User: Which surface of this Fur family transcriptional regulator from Beijerinckiaceae does the minibinder cover?

Target: MISKARDEVHPGKAWVKKVEELCARKSLQFTPLRREVVSILAELGKPVGAYEIMDHLAKLKGRTIAPPTVYRTLDFLVENGFVVKIESRQAYIACDDPGHDHHGILLICSGCGRSTEIDNVEVDKILIETASASHFHLQRQVVEVEGLCQSCSEAAAAQA

Starting binder: SEETERRLREGKAAGKEFFPDDPEALRILDRLARMYRERSQDADLINRLLEEAEKHAQARVASTPVSNELANAVWDYIDDLFDAMWEQMMAAQ

A model of the two together, with the target as the first chain:
Amino acid sequence: MISKARDEVHPGKAWVKKVEELCARKSLQFTPLRREVVSILAELGKPVGAYEIMDHLAKLKGRTIAPPTVYRTLDFLVENGFVVKIESRQAYIACDDPGHDHHGILLICSGCGRSTEIDNVEVDKILIETASASHFHLQRQVVEVEGLCQSCSEAAAAQA
Amino acid sequence: SEETERRLREGKAAGKEFFPDDPEALRILDRLARMYRERSQDADLINRLLEEAEKHAQARVASTPVSNELANAVWDYIDDLFDAMWEQMMAAQ
Repeated sequence: MISKARDEVHPGKAWVKKVEELCARKSLQFTPLRREVVSILAELGKPVGAYEIMDHLAKLKGRTIAPPTVYRTLDFLVENGFVVKIESRQAYIACDDPGHDHHGILLICSGCGRSTEIDNVEVDKILIETASASHFHLQRQVVEVEGLCQSCSEAAAAQA
Repeated sequence: SEETERRLREGKAAGKEFFPDDPEALRILDRLARMYRERSQDADLINRLLEEAEKHAQARVASTPVSNELANAVWDYIDDLFDAMWEQMMAAQ
């Protein structure tokens, strides 16, 4: 019998190490601040706002970090595909598949706040073609949809 | 604060070791340090110099091998300079 190797205390350490390895491959500096923010996001495992990240950083470092410094760090992490920003919630979450340039659809559960990113090349194509038909060159897209995950949908049906 | 001044002194030393062949990067860092000591309120210039310093640091890392410890110390120095000057600017408002 093989026991299931689940370490819920450290699921984020493997992800943080993967981000570090990707930074090395891309010749990007994985600075102490970048590591600290990545670690906070990995530990929490949920969407987190910039000010909550600042609070965690202040406790960890024993001093206040200027907000623009934190936003620059978050911008770096989003730009390089390590973190996803949920625009409708002004929140950040660790990307399940870091280091890839994703233009996916973000499914946000209004019941539990959990989010999942899915890719669909047909949706991407429709957006590009629709924009082109209006003489608009698409450079960036944000597709967020809100609804209920299966668990929350089932819970709502049981209350009815 | 005394802790801030200690960190900035250590960061300045790291900068000199990190940029052995980039005197422009050293001049940018020295100018930022001087602006901190003089309590400059020129946010536009501070931001431009910090951006330039970051570009030089990234180019240094991308071009030749450098220890992670030294590179981290220089990036911490750039951040520490900005944090210190941000605090001065906020206190002046």

Reply: It covers two loops and the helices that follow them: target Q29 to P32, and target R63 to R72. The binder's fourth helix lies across both patches. All structures and binding outcomes here come from computation, not measurement.

User: What does W86Y do?

Reply: It is predicted to be tolerated, with no real gain, so the start remains the running best. Tyrosine rests against target A66, P67 and P68 just as tryptophan does. Either aromatic face seems to suit these prolines.

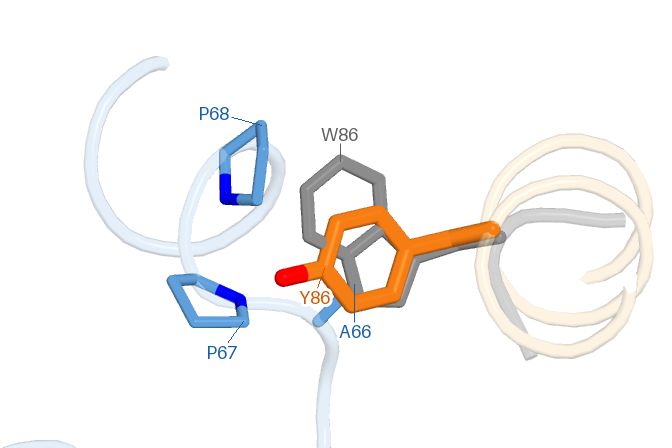
W86Y beside target A66, P67 and P68, with the old side chain gray, the new one orange and target residues blue. The close-ups each come from a single predicted structure, whose polar contacts are dashed; the text follows the consensus of the predictions, so the two can differ.

User: And N72R?

Reply: This change is expected to hurt badly. Binder N72, on helix 4, hydrogen-bonds to target Q29 and lies against P32. The variant cannot be placed reliably, but arginine may be too long for that spot.

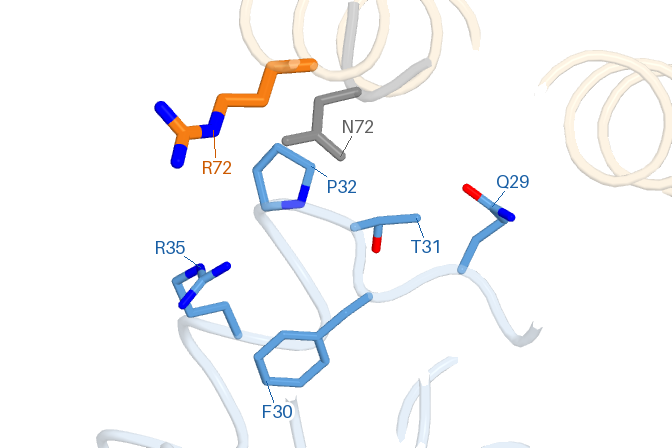
N72R near target Q29, T31, P32 and R35.

User: What about a smaller residue, N72S?

Reply: That variant is less likely to bind, by the model, so asparagine stays. Its placement is also uncertain; serine may fall short of target Q29.

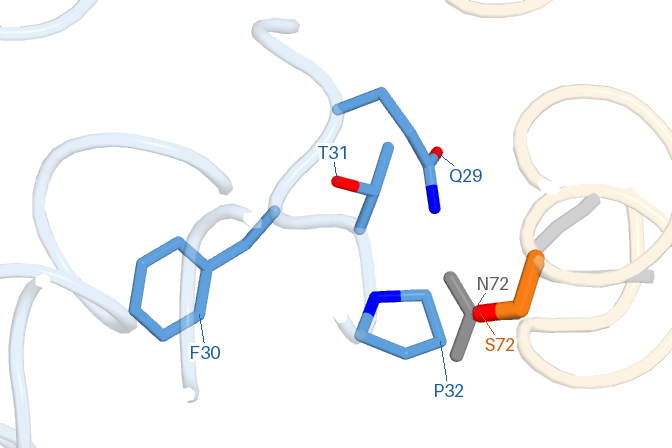
N72S near target Q29, F30, T31 and P32.

User: How does D79L+F82M fare?

Reply: The pair is predicted to be very damaging. On helix 4, binder D79 meets target T69 and forms a salt bridge with R72, while binder F82 covers target A66 and P68. No dependable structure emerges, and neither change can be blamed alone.

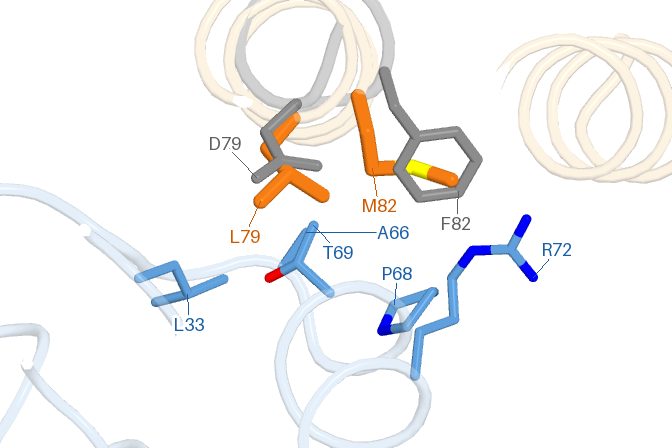
D79L+F82M among target L33, A66, P68, T69 and R72.

User: And A71R?

Reply: It is expected to hurt. Binder A71, on helix 4, only grazes target Q29. A long, charged side chain might crowd that loop, though the variant's geometry is unresolved.

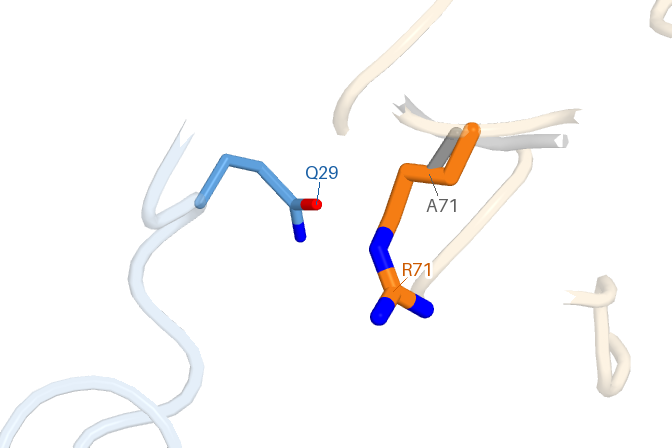
A71R beside target Q29.

User: What happens with D79S?

Reply: This change is predicted to be advantageous and gives the new running best. Serine gives up the salt bridge to target R72 and only brushes T69, and binder D76 eases off target P32. In exchange, binder N68 hydrogen-bonds to target Q29, and binder A71 settles against that same residue. The smaller side chain may let helix 4 sit better on that loop.

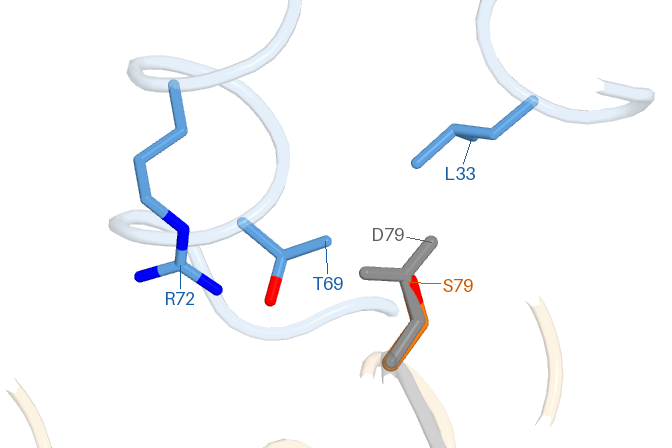
D79S near target L33, T69 and R72.

User: With S79 in place, what about W86I?

Reply: Binding becomes far less likely, by the model. There is no trustworthy pose, but branched isoleucine probably cannot cover target P67 and P68 as the flat rings of tryptophan and tyrosine do.

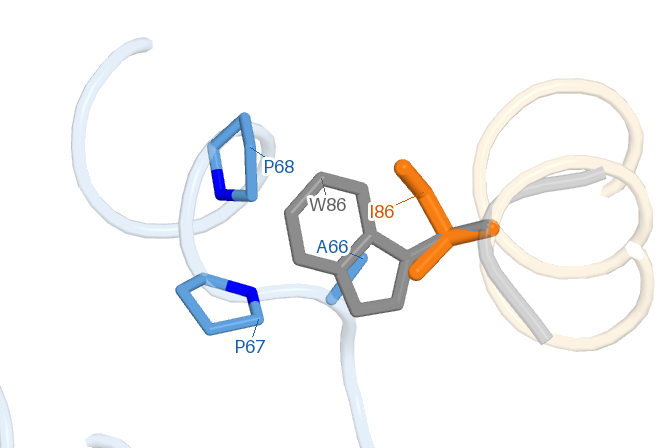
W86I laid onto the earlier design's pose, beside target A66, P67 and P68.

User: And L50F, on helix 3?

Reply: It is expected to help, and joins D79S in the running best. Leucine scarcely reaches target R72, and phenylalanine makes no consistent target contact, so the contacts do not explain the gain.

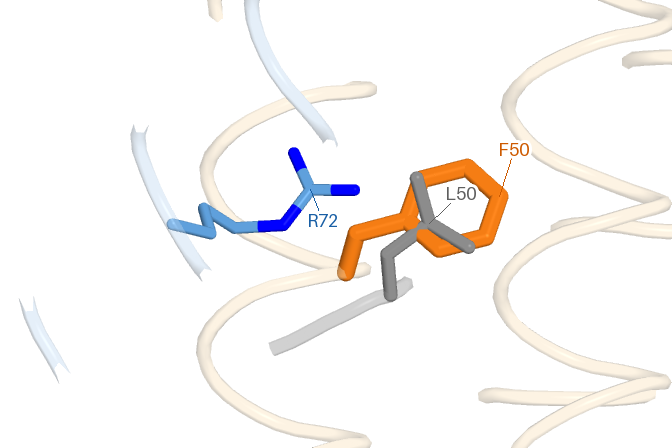
L50F near target R72.

User: What if S79D now restores the aspartate?

Reply: The reversal is predicted to be strongly damaging, so serine stays. Aspartate only skims target L33 and T69, without recovering its salt bridge. Binder D76 returns to target P32, but binder N68 and A71 lose their hold on target Q29, and binder Q58 leaves target L28. This supports the idea that serine favors seating on that loop.

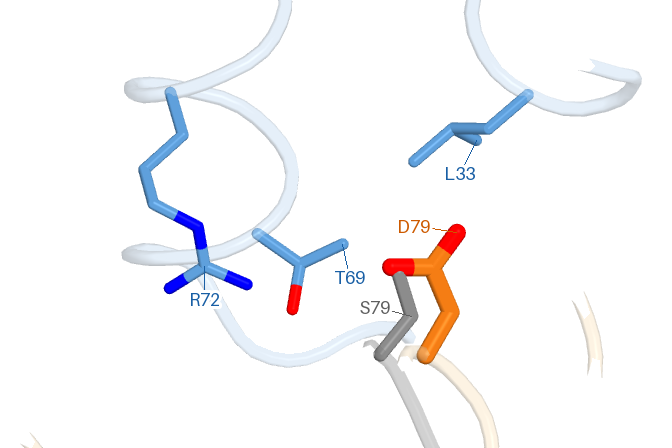
S79D near target L33, T69 and R72.

User: How about Q58L+W86M?

Reply: Together they are expected to hurt greatly. Binder Q58, on helix 3, hydrogen-bonds to the backbone of target S27 and leans on L28. Leucine's side chain cannot make that bond, and methionine offers the target prolines no ring. Either could matter, and the pose is uncertain.

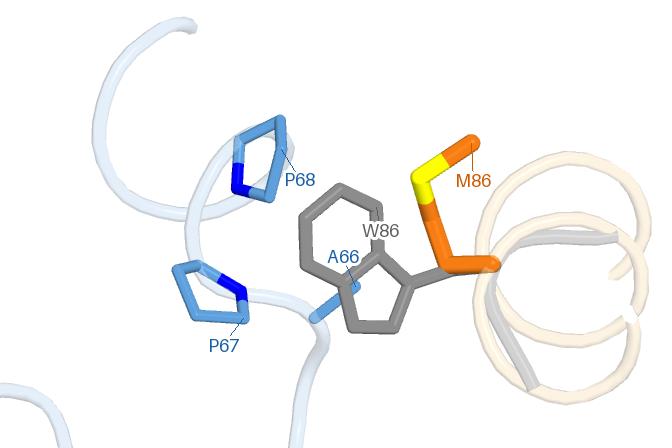
W86M laid onto the earlier design's pose, beside target A66, P67 and P68.

User: And Q58E alone?

Reply: By the model, this variant is much less likely to bind. Glutamate trades the contacts with target S27 and L28 for a salt bridge to R34. Binder V61 moves against target Q29, while binder N68 loses its hydrogen bond there. Glutamine's ability to donate a hydrogen bond may be worth more than the charge pair.

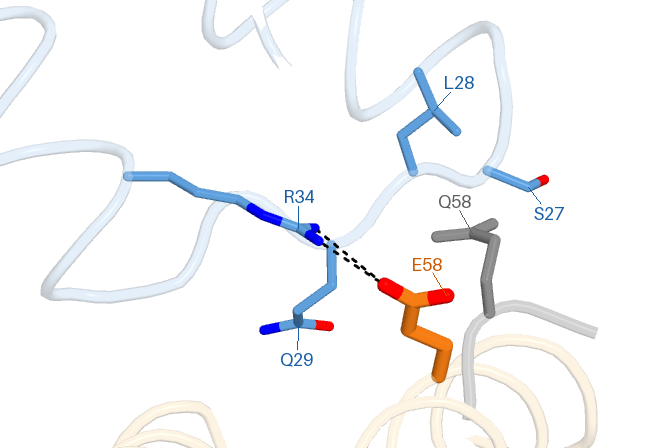
Q58E among target S27, L28, Q29 and R34.

User: What does N47Y do?

Reply: It is predicted to be highly damaging. This helix 3 position swaps a faint contact with target R72 for one with P68. Again binder V61 meets target Q29 and binder N68 loses its bond, so the bulky ring may shift the whole binder.

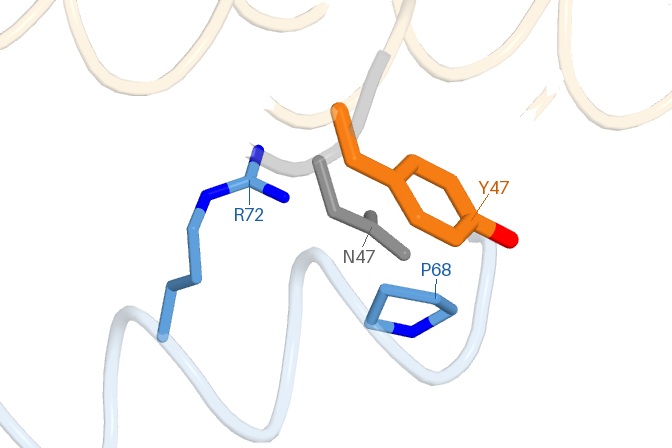
N47Y near target P68 and R72.

User: And D76E?

Reply: The change is expected to hurt a lot. Glutamate reaches from helix 4 to lie against target P32, which aspartate only grazes, but the bond from binder N68 to target Q29 disappears. The extra length may nudge the helix out of position.

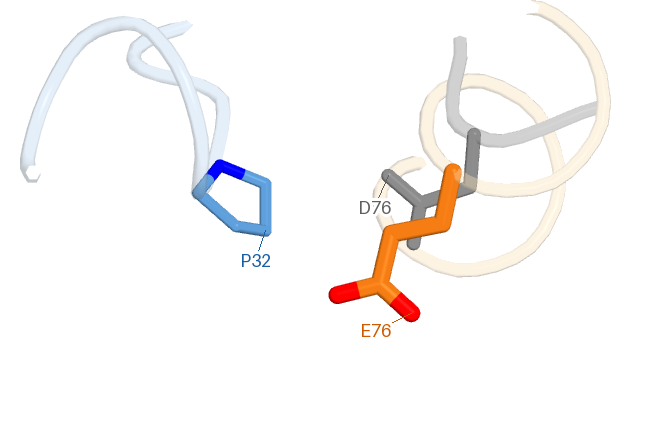
D76E beside target P32.

User: How does N47D+N72H compare?

Reply: It is far less likely to bind than the running best, by the model, and has no reliable placement. Binder N47 hardly touches target R72, whereas binder N72 engages target Q29 and P32. Histidine is a plausible culprit given the other replacements there, but it is not tested alone.

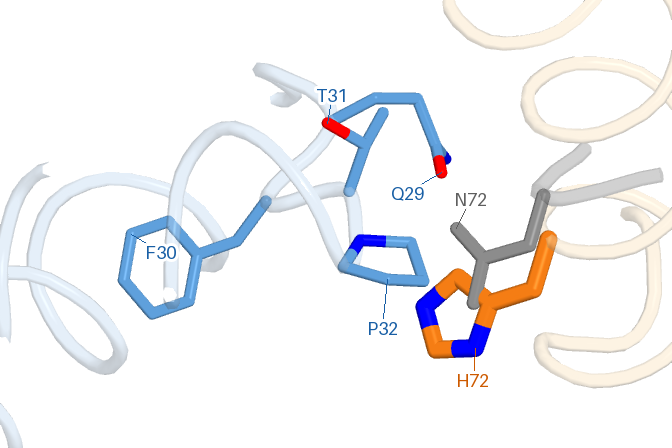
N72H near target Q29, F30, T31 and P32.

User: What about V61H?

Reply: This one is predicted to be severely damaging. Valine, on helix 3, lightly touches target S27 and Q29. Histidine presses on target Q29, and binder W75 gains a hydrogen bond to it. However, binder N68 and A71 lose their contacts there, and binder Q58 slips off target L28. Histidine seems to displace a better arrangement.

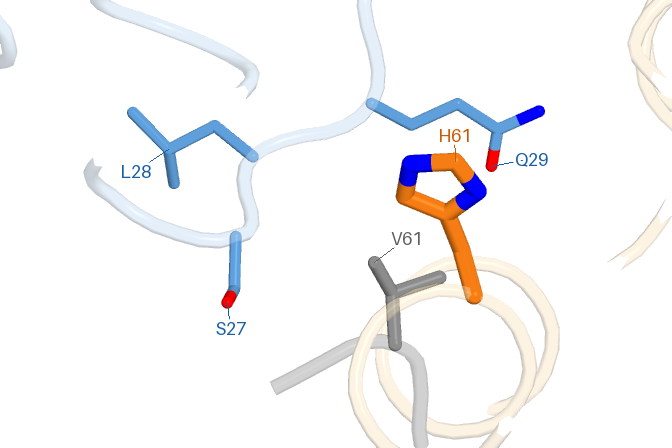
V61H near target S27, L28 and Q29.

User: And W75F+F82A?

Reply: The pair is expected to help and is carried forward. On helix 4, binder F75 keeps tryptophan's contacts with target Q29 and T31. Binder A82 largely gives up phenylalanine's packing against target A66, P68 and R72, and binder D83 loses its hydrogen bond to target T69. Meanwhile, binder N47 settles on target P68, and binder F50 and E51 on target R72. Less bulk may let helix 3 approach, though neither change can take the credit alone.

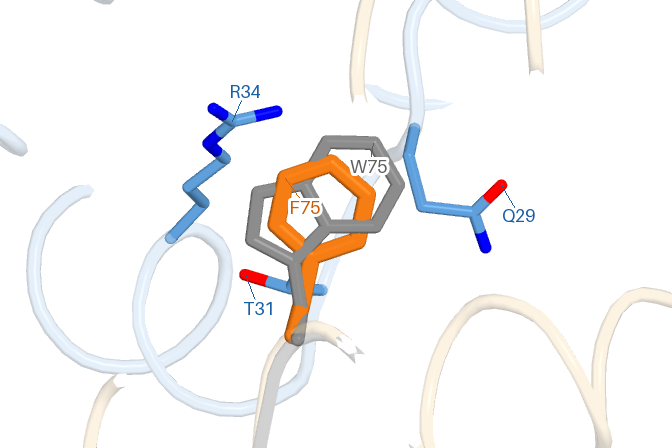
W75F near target Q29, T31 and R34.

User: Which design is best overall?

Reply: The one with L50F+W75F+D79S+F82A. By the model it is far more likely to bind than the start, and its interface is predicted with confidence.

Final binder: SEETERRLREGKAAGKEFFPDDPEALRILDRLARMYRERSQDADLINRLFEEAEKHAQARVASTPVSNELANAVFDYISDLADAMWEQMMAAQ

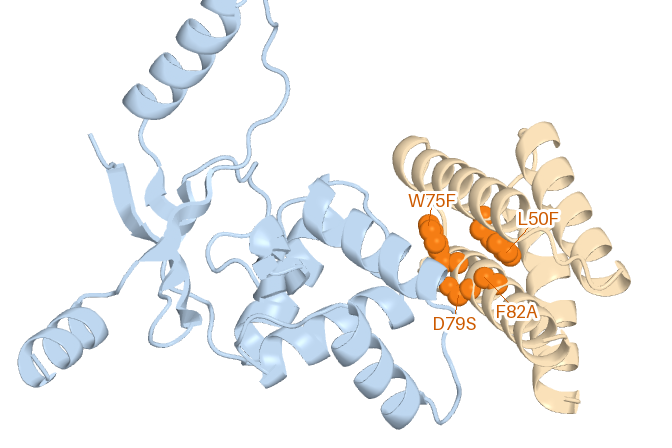
The final complex, with the target pale blue, the binder pale orange and the side chains of L50F+W75F+D79S+F82A as orange spheres.

User: What does this target want from a binder?

Reply: The predictions favor neutral amides around the target's S27 to Q29 loop: binder Q58 for its backbone, and binder N68 and N72 for Q29. The N68 bond vanishes in every damaging variant with a reliable pose. Nearby, compact V61 and A71 and aromatic F75 supply the binder's packing.

At the other patch, they favor an aromatic ring at binder position 86 against target A66 and P67. Serine is preferred at binder 79 and phenylalanine at 50, with alanine at 82 when paired with F75. In the final model, binder D80 and D83 pair with target R63, and binder E54 with target R72, though no variant tests those acids.

The predictions argue against enlarging binder positions 47, 61, 71 or 76, replacing Q58 or N72, or removing the ring at 86. They also disfavor gaining a salt bridge at the cost of the hydrogen bonds around target Q29.